User: The target is an HTH cro/C1-type domain-containing protein from Nitrosomonas.

Target sequence: MLTEYGRLIRESRLEIGETLMSMATHMKENLSYLSGIETGRIAADDLVITKTHKFFLLRGLNLDIDLMLRLAKKKNDTFKDSLLFKR

Starting nanobody, numbered sequentially: QVQLVESGGGLVQAGGSLRLSCAASGALSSFRRMTWFRQAPGKEREFVAAVRVRDGSTTYLPSVKGRFTISRDNAKNTVYLQMSSLKPEDTAVYYCGGLRRGGPPGEGPAQYWGQGTQVTVSS

The predicted pose of the binder on its target:
Amino acid sequence: MLTEYGRLIRESRLEIGETLMSMATHMKENLSYLSGIETGRIAADDLVITKTHKFFLLRGLNLDIDLMLRLAKKKNDTFKDSLLFKR
Amino acid sequence: QVQLVESGGGLVQAGGSLRLSCAASGALSSFRRMTWFRQAPGKEREFVAAVRVRDGSTTYLPSVKGRFTISRDNAKNTVYLQMSSLKPEDTAVYYCGGLRRGGPPGEGPAQYWGQGTQVTVSS
């Protein structure tokens, strides 16, 4: 399950033809670390958000850094807050 | 197999304008994204501008935003890069790249590349 930030990152990665593996390789980051950020298991700090923005920019997508920061700092979706969890 | 051919490069003085063209041998609709990259001598290739073929939305390298405009003409299967207020640092070979719809993931921002067109901006 992806957070709102994770969904933005995954959709942007697909837009420019990259995989999580290729993204991790180019960023010189651990794949489990990036996956953890997208699923909300790991908090994204400002450093990794900046590196992620640069990754996309160099590969053809100028993401809105303010949107990235807002979504990364938003309380992550949980089973309590999602439609899939509401009974 | 689609081929991409760039044209319109040349020598121009700083402050000048050029219009680059990227002609595709097939329909642009076979691509989901068209991108201009550039590469200066001794530097890595860098993104300049892209357009999503389906809806025409665009994105730009910050240093060219407001000076360069990417556009497309689906009827002519051509993508354009209108360049204005050119600076010596814009000197590079400009490449048109295409990312096709429905391809293996992980191929990066373009699967098809033109041969490039030289842009030289003199001071």

Expert: The structures and effects described here come from a structural model, so they are plausible predictions that no measurement has confirmed.

User: With the starting nanobody as the parent, what do Thr59Val, Pro105Ala and Gly106His do?

Expert: Thr59 touches target Leu61 and hydrogen-bonds to the Asn62 backbone, Pro105 rests on target Thr19, and Gly106 shares a backbone hydrogen bond with target Gly17. The mutant is expected to be a much weaker binder. No reliable pose emerges, and valine's lack of a hydroxyl may contribute.

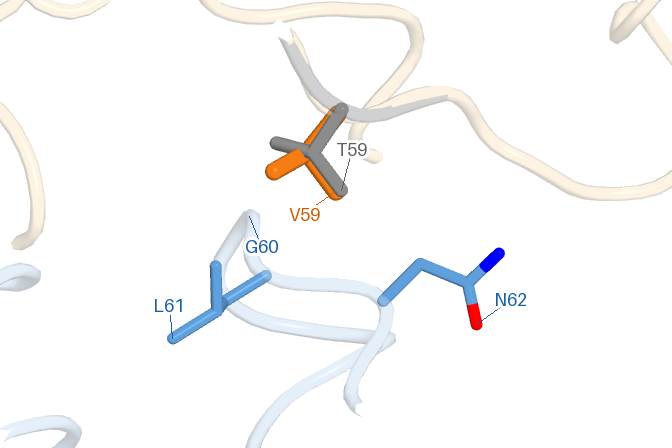
Thr59Val overlaid on the parent's pose near target Gly60, Leu61 and Asn62, with the old side chain gray, the new orange and the target blue. Each close-up shows one of several predicted models, with close polar atoms joined by dashes; some don't hold up in repeat predictions, and the text doesn't count them.

User: What about Arg100Leu with Gly108Pro?

Expert: In CDR3, Arg100 has no lasting target contact, while Gly108 bonds backbone to backbone with target Gly17. The pair is predicted to diminish binding sharply. With no dependable pose, the cause is unclear, though either edit could alter the loop's shape.

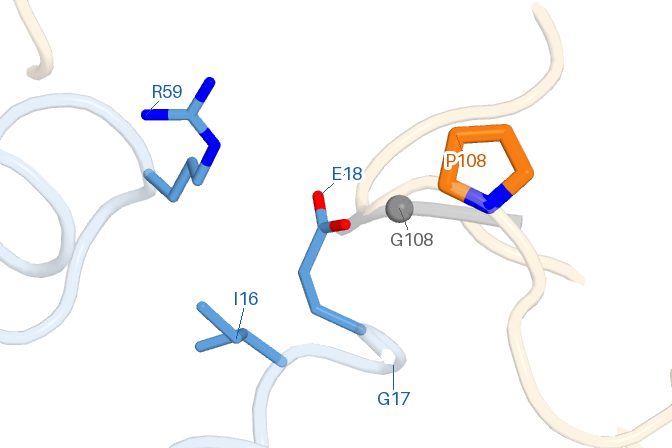
Gly108Pro beside target Ile16, Gly17, Glu18 and Arg59.

User: And Arg33Tyr with Gly108Pro?

Expert: Arg33, in CDR1, forms a salt bridge with target Glu15 and a hydrogen bond to the Gly60 backbone; Gly108 bonds to target Gly17. These edits are predicted to destabilize the complex severely. The model cannot place the mutant, perhaps because it gives up polar contacts without enough in return.

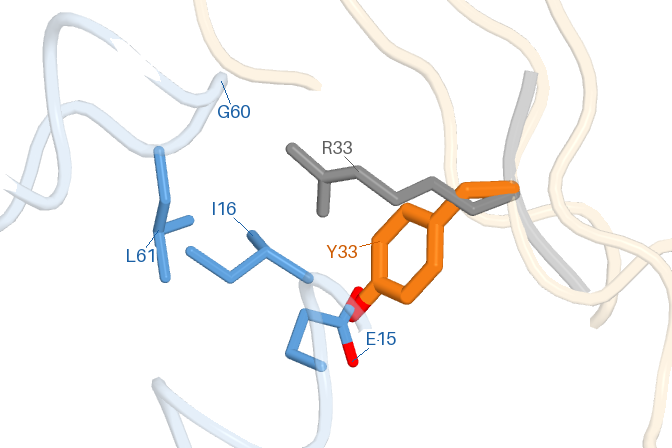
Arg33Tyr overlaid on the parent's pose near target Glu15 and Gly60.

User: How do Arg32Lys, Arg33Tyr and Thr59Asn fare?

Expert: Arg32 hydrogen-bonds to the backbone of target Leu14 and Glu15, Arg33 engages target Glu15 and Gly60, and Thr59 meets target Leu61 and Asn62. A far weaker binder is expected. Its pose is uncertain, and lysine may not reproduce arginine's spread of hydrogen bonds, although no edit is isolated.

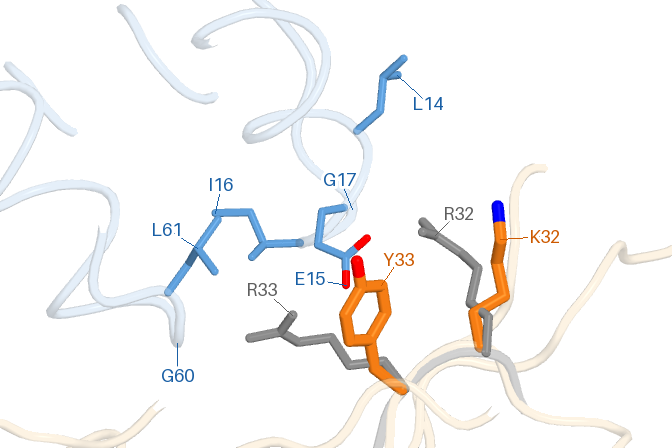
Arg33Tyr and Arg32Lys overlaid on the parent's pose near target Leu14, Glu15 and Gly60.

User: What happens with Arg32Leu and Pro105His?

Expert: Arg32 holds the target backbone at Leu14 and Glu15, and Pro105 lies against target Thr19. Binding is predicted to diminish greatly. Leu32 makes no steady contact, and His105 touches target Gly17. The binder's Glu107 and Gly108 lose their bonds to that glycine, and binder Leu61 leaves target Leu57. Leucine's side chain cannot donate hydrogen bonds, so a lost anchor may loosen the wider interface.

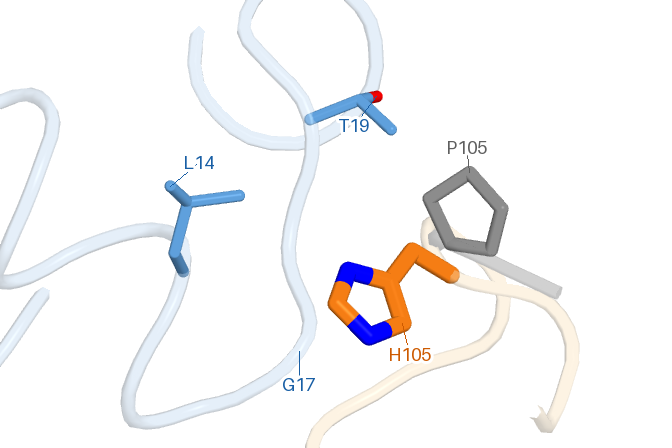
Pro105His beside target Leu14, Gly17 and Thr19.

User: Suppose Arg32Leu comes with Arg33Lys.

Expert: Between them, these arginines contact target Leu14, Glu15 and Gly60. The edits are predicted to destabilize the complex greatly, leaving no trustworthy pose. Keeping a positive charge at binder position 33 seems insufficient here.

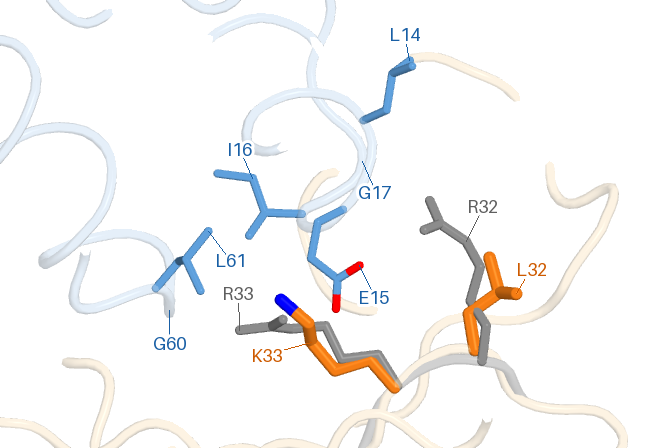
Arg33Lys and Arg32Leu overlaid on the parent's pose near target Leu14, Glu15 and Gly60.

User: What of Ala50Phe and Leu99Gly?

Expert: Ala50 in CDR2 grazes target Gly60, and Leu99 in CDR3 sits against target Ile16. This mutant is expected to bind far more weakly. Its placement is unresolved, but phenylalanine may crowd the target while glycine removes a hydrophobic contact.

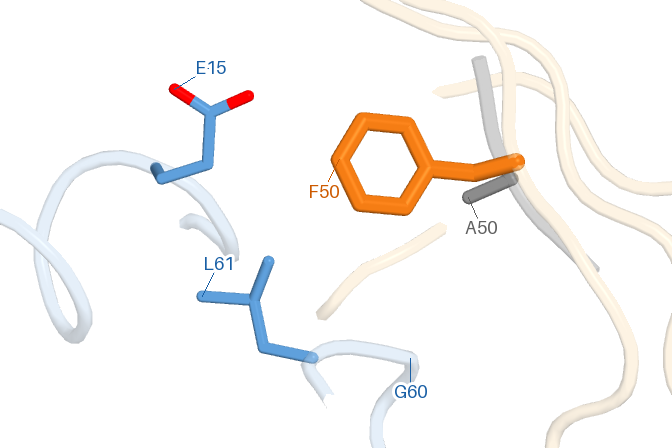
Ala50Phe beside target Glu15, Gly60 and Leu61.

User: And Arg32Leu with Gly108Pro?

Expert: Both original residues bond to the target backbone, Arg32 at Leu14 and Glu15, and Gly108 at Gly17. The combination is predicted to diminish binding steeply. No convincing pose remains, possibly because nothing replaces those bonds.

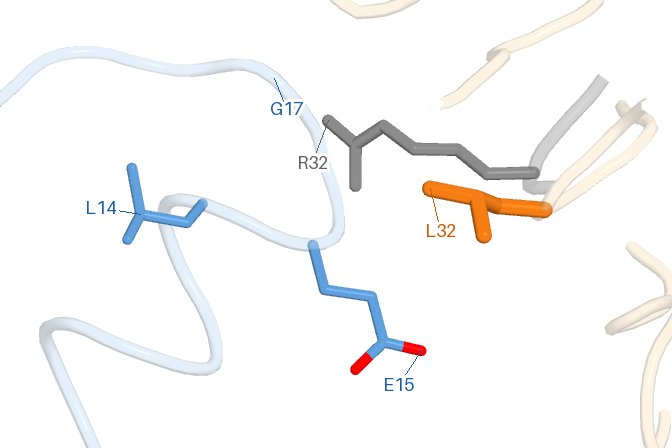
Arg32Leu beside target Leu14, Glu15 and Gly17.

User: What do Arg32Asn and Arg33His give?

Expert: The two arginines converge on target Glu15 and also reach Leu14 and Gly60. The result is expected to be a much weaker binder, with no settled pose. Shorter, largely neutral side chains may not reach the same partners.

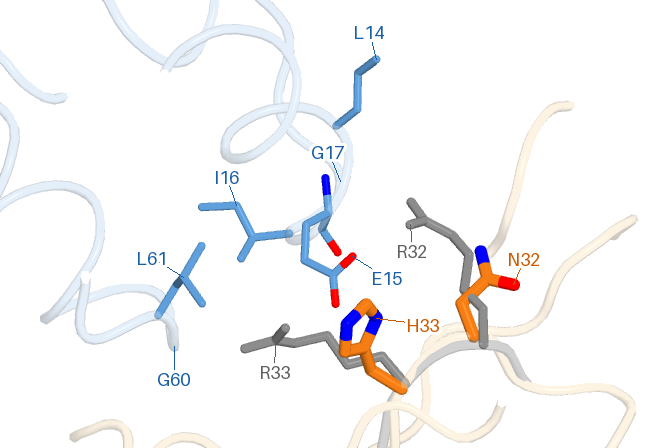
Arg33His and Arg32Asn overlaid on the parent's pose near target Leu14, Glu15 and Gly60.

User: How about Arg32Lys and Arg33Asn?

Expert: These replace the same arginines, with their bonds to the target backbone and salt bridge to Glu15. The complex is predicted to be strongly destabilized. The model offers no firm pose, suggesting that one lysine's charge cannot stand in for that network.

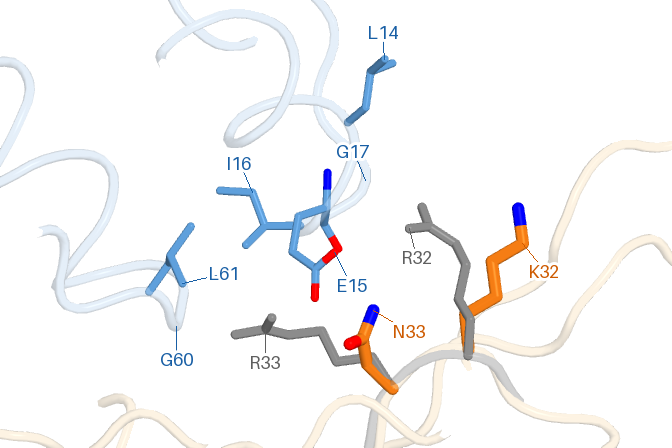
Arg33Asn and Arg32Lys overlaid on the parent's pose near target Leu14, Glu15 and Gly60.

User: What follows from Leu99Phe and Pro109Val?

Expert: Leu99 contacts target Ile16, and Pro109 leans on target Arg59. The pair is predicted to diminish binding heavily. New contacts cannot be assigned, but both replacements are hydrophobic, so shape probably matters here.

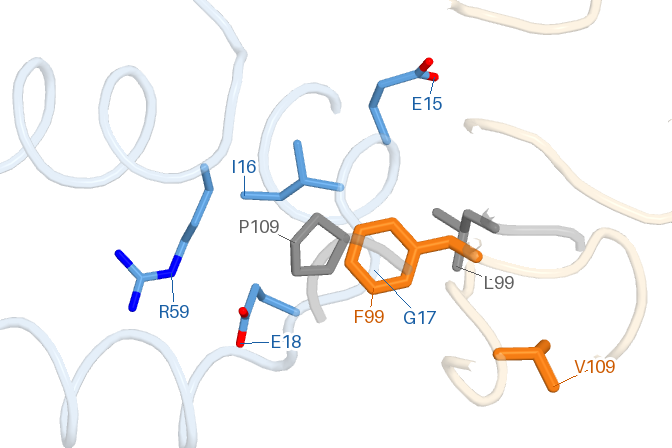
Leu99Phe and Pro109Val near target Ile16 and Arg59.

User: And Glu107Gly, Gly108Pro and Pro109Ser together?

Expert: Glu107 and Gly108 make backbone hydrogen bonds with target Gly17, while Pro109 touches target Arg59. A far weaker binder is expected, without a reliable pose. Moving glycine and proline around may reshape this stretch of CDR3 without adding a compensating contact.

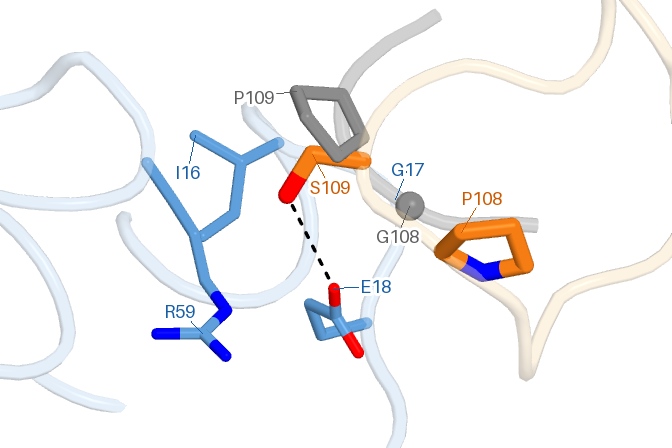
Gly108Pro and Pro109Ser near target Gly17, Glu18 and Arg59.

User: What about Arg52Gln with Gly108Ser?

Expert: Arg52, in CDR2, forms another salt bridge with target Glu15, and Gly108 bonds to target Gly17. The edits are predicted to destabilize the complex severely. The pose is undetermined, but neutral glutamine cannot keep the salt bridge, which is a plausible cost.

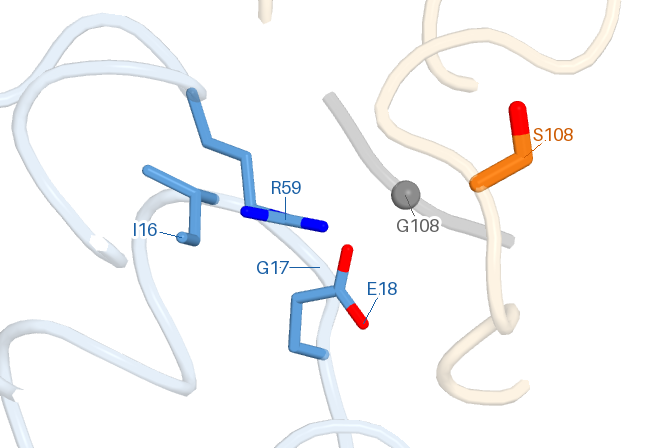
Gly108Ser beside target Ile16, Gly17, Glu18 and Arg59.

User: How do Arg52His, Pro105His and Glu107Tyr compare with the parent?

Expert: The original residues contact target Glu15, Thr19 and Gly17, respectively. Binding is predicted to diminish sharply. No clear pose appears; losing Arg52's charge may again matter, as may the added bulk in CDR3.

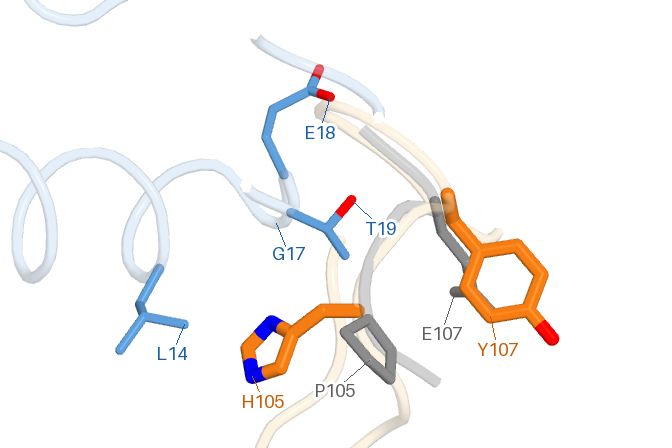
Pro105His and Glu107Tyr near target Gly17, Glu18 and Thr19.

User: What happens with Arg33Tyr, Gly108Pro and Gln111Leu?

Expert: Arg33 engages target Glu15 and Gly60, Gly108 bonds to target Gly17, and Gln111 in CDR3 has no steady partner. This mutant is expected to be a stronger binder, and it becomes the parent.

The pose shifts. Tyr33 hydrogen-bonds to target Glu15 and lies against it and Gly60, Pro108 just brushes target Ser22, and Leu111 nestles against target Leu58 and Arg59. Binder Arg32 gains contact with target Ile16, framework Phe37 meets target Leu58, and framework Glu44 forms a salt bridge with target Lys54. In exchange, binder Arg32, Phe47 and Thr59 lose their contacts with target Leu14, Gly60 and Leu61, respectively.

Arg33Tyr and Gly108Pro without the third edit are predicted to diminish binding greatly, so Gln111Leu makes the difference in this background. Leucine probably supports the shifted pose by covering target Leu58 and the nonpolar stem of Arg59. Whether it would help alone is unknown.

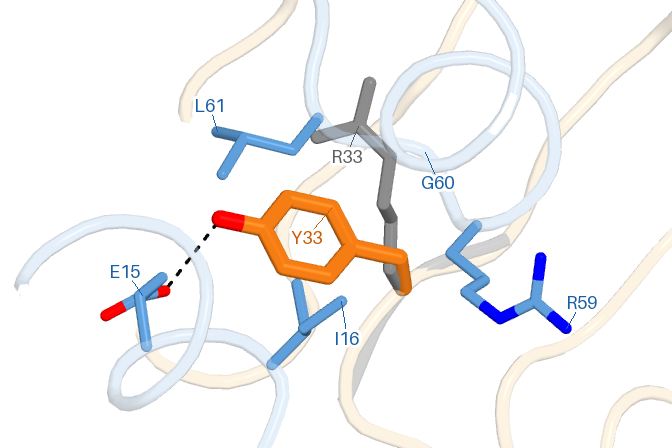
Arg33Tyr near target Glu15, Ile16 and Gly60, with the old binder overlaid on the new pose.

User: From this parent, what do Ser30Asp and Pro104Gly do?

Expert: Neither Ser30 in CDR1 nor Pro104 in CDR3 consistently touches the target. The pair is predicted to boost binding, and both edits join the parent. The new residues make no steady contact either, although binder Tyr33 now also touches target Leu61. The contacts do not really explain the gain; an indirect change in loop shape is possible.

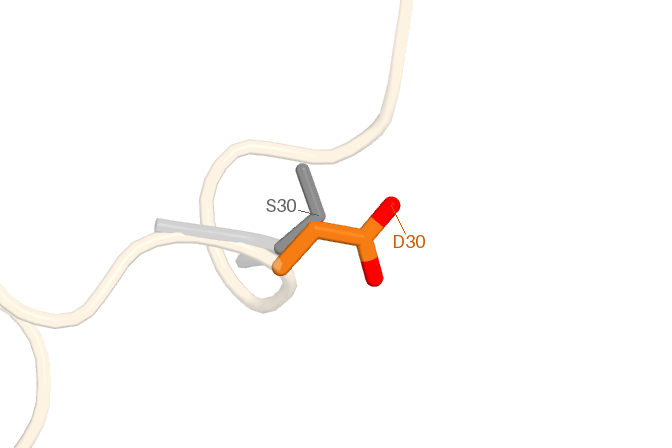
Ser30Asp, with no target residue near enough to draw.

User: What about Tyr33Arg, Thr35Asp and Leu99Thr?

Expert: Tyr33 hydrogen-bonds to target Glu15 and also touches Ile16, Gly60 and Leu61. Thr35 skims target Gly60, and Leu99 contacts target Ile16 and Arg59. The mutant is expected to be a far weaker binder, so the parent stays. No dependable pose emerges. Arginine may suit the shifted interface less than the original one, aspartate may bury a charge, and threonine offers less hydrophobic surface.

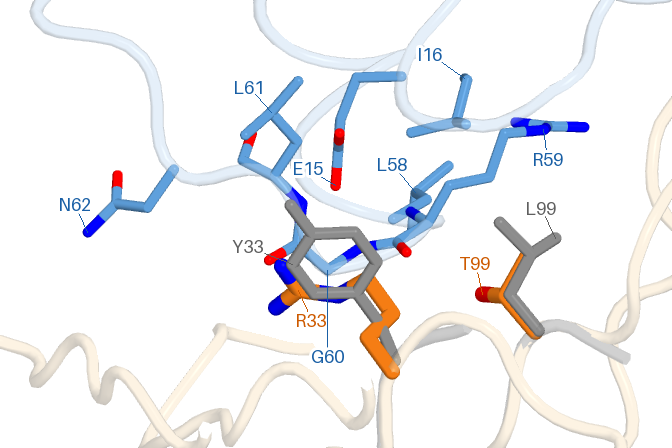
Tyr33Arg and Leu99Thr overlaid on the parent's pose near target Glu15, Ile16, Arg59 and Gly60.

User: And Arg54Leu, Thr59Val and Leu111Tyr?

Expert: Binder Arg54 lightly touches target Glu15, Thr59 rests on target Asn62, and Leu111 covers target Leu58 and Arg59. These edits are predicted to destabilize the complex greatly. The pose is unresolved; tyrosine may be too large for leucine's place, but the other edits could share the blame.

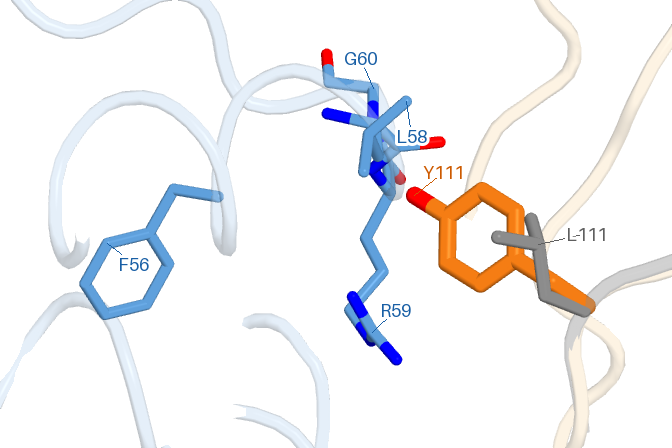
Leu111Tyr overlaid on the parent's pose near target Phe56, Leu58, Arg59 and Gly60.

User: Which design comes out best?

Expert: The one carrying Ser30Asp, Arg33Tyr, Pro104Gly, Gly108Pro and Gln111Leu. It is expected to be a much stronger binder than the starting nanobody, and its interface is modelled with confidence.

Its sequence: QVQLVESGGGLVQAGGSLRLSCAASGALSDFRYMTWFRQAPGKEREFVAAVRVRDGSTTYLPSVKGRFTISRDNAKNTVYLQMSSLKPEDTAVYYCGGLRRGGGPGEPPALYWGQGTQVTVSS

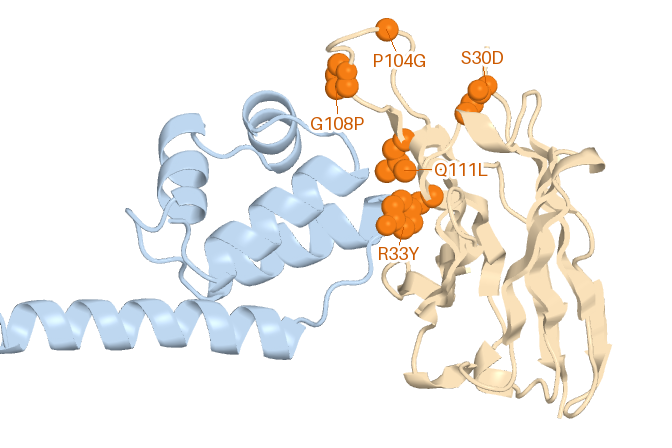
The whole final complex, with the target pale blue, the binder pale orange and side chains that differ from the start as orange spheres.

User: What does this target want from a binder?

Expert: The predictions favor polar partners around target Glu15: binder Arg52 for a salt bridge, Arg32 for hydrogen bonds to the target's Glu15 and Ile16 backbone, and Tyr33 for a hydrogen bond plus a ring against target Ile16, Gly60 and Leu61.

They also favor hydrophobic cover from target Leu57 to Gly60. Binder Leu111, Phe37 and Trp113 gather around target Leu58, Phe47 meets target Leu57, Leu99 spans target Ile16 and Arg59, and small Ala50 fits against target Gly60. Binder Thr59 adds contact with target Asn62, and Pro109 with target Gly17 and Glu18.

They argue against replacing binder Arg32, Arg52, Thr59, Leu99 or Pro109, or putting an aromatic ring at position 50 or 111, although each warning rests on combined edits. Tyr33 and Pro108 are favored only alongside Leu111, so an edit needs judging together with the contacts that support it.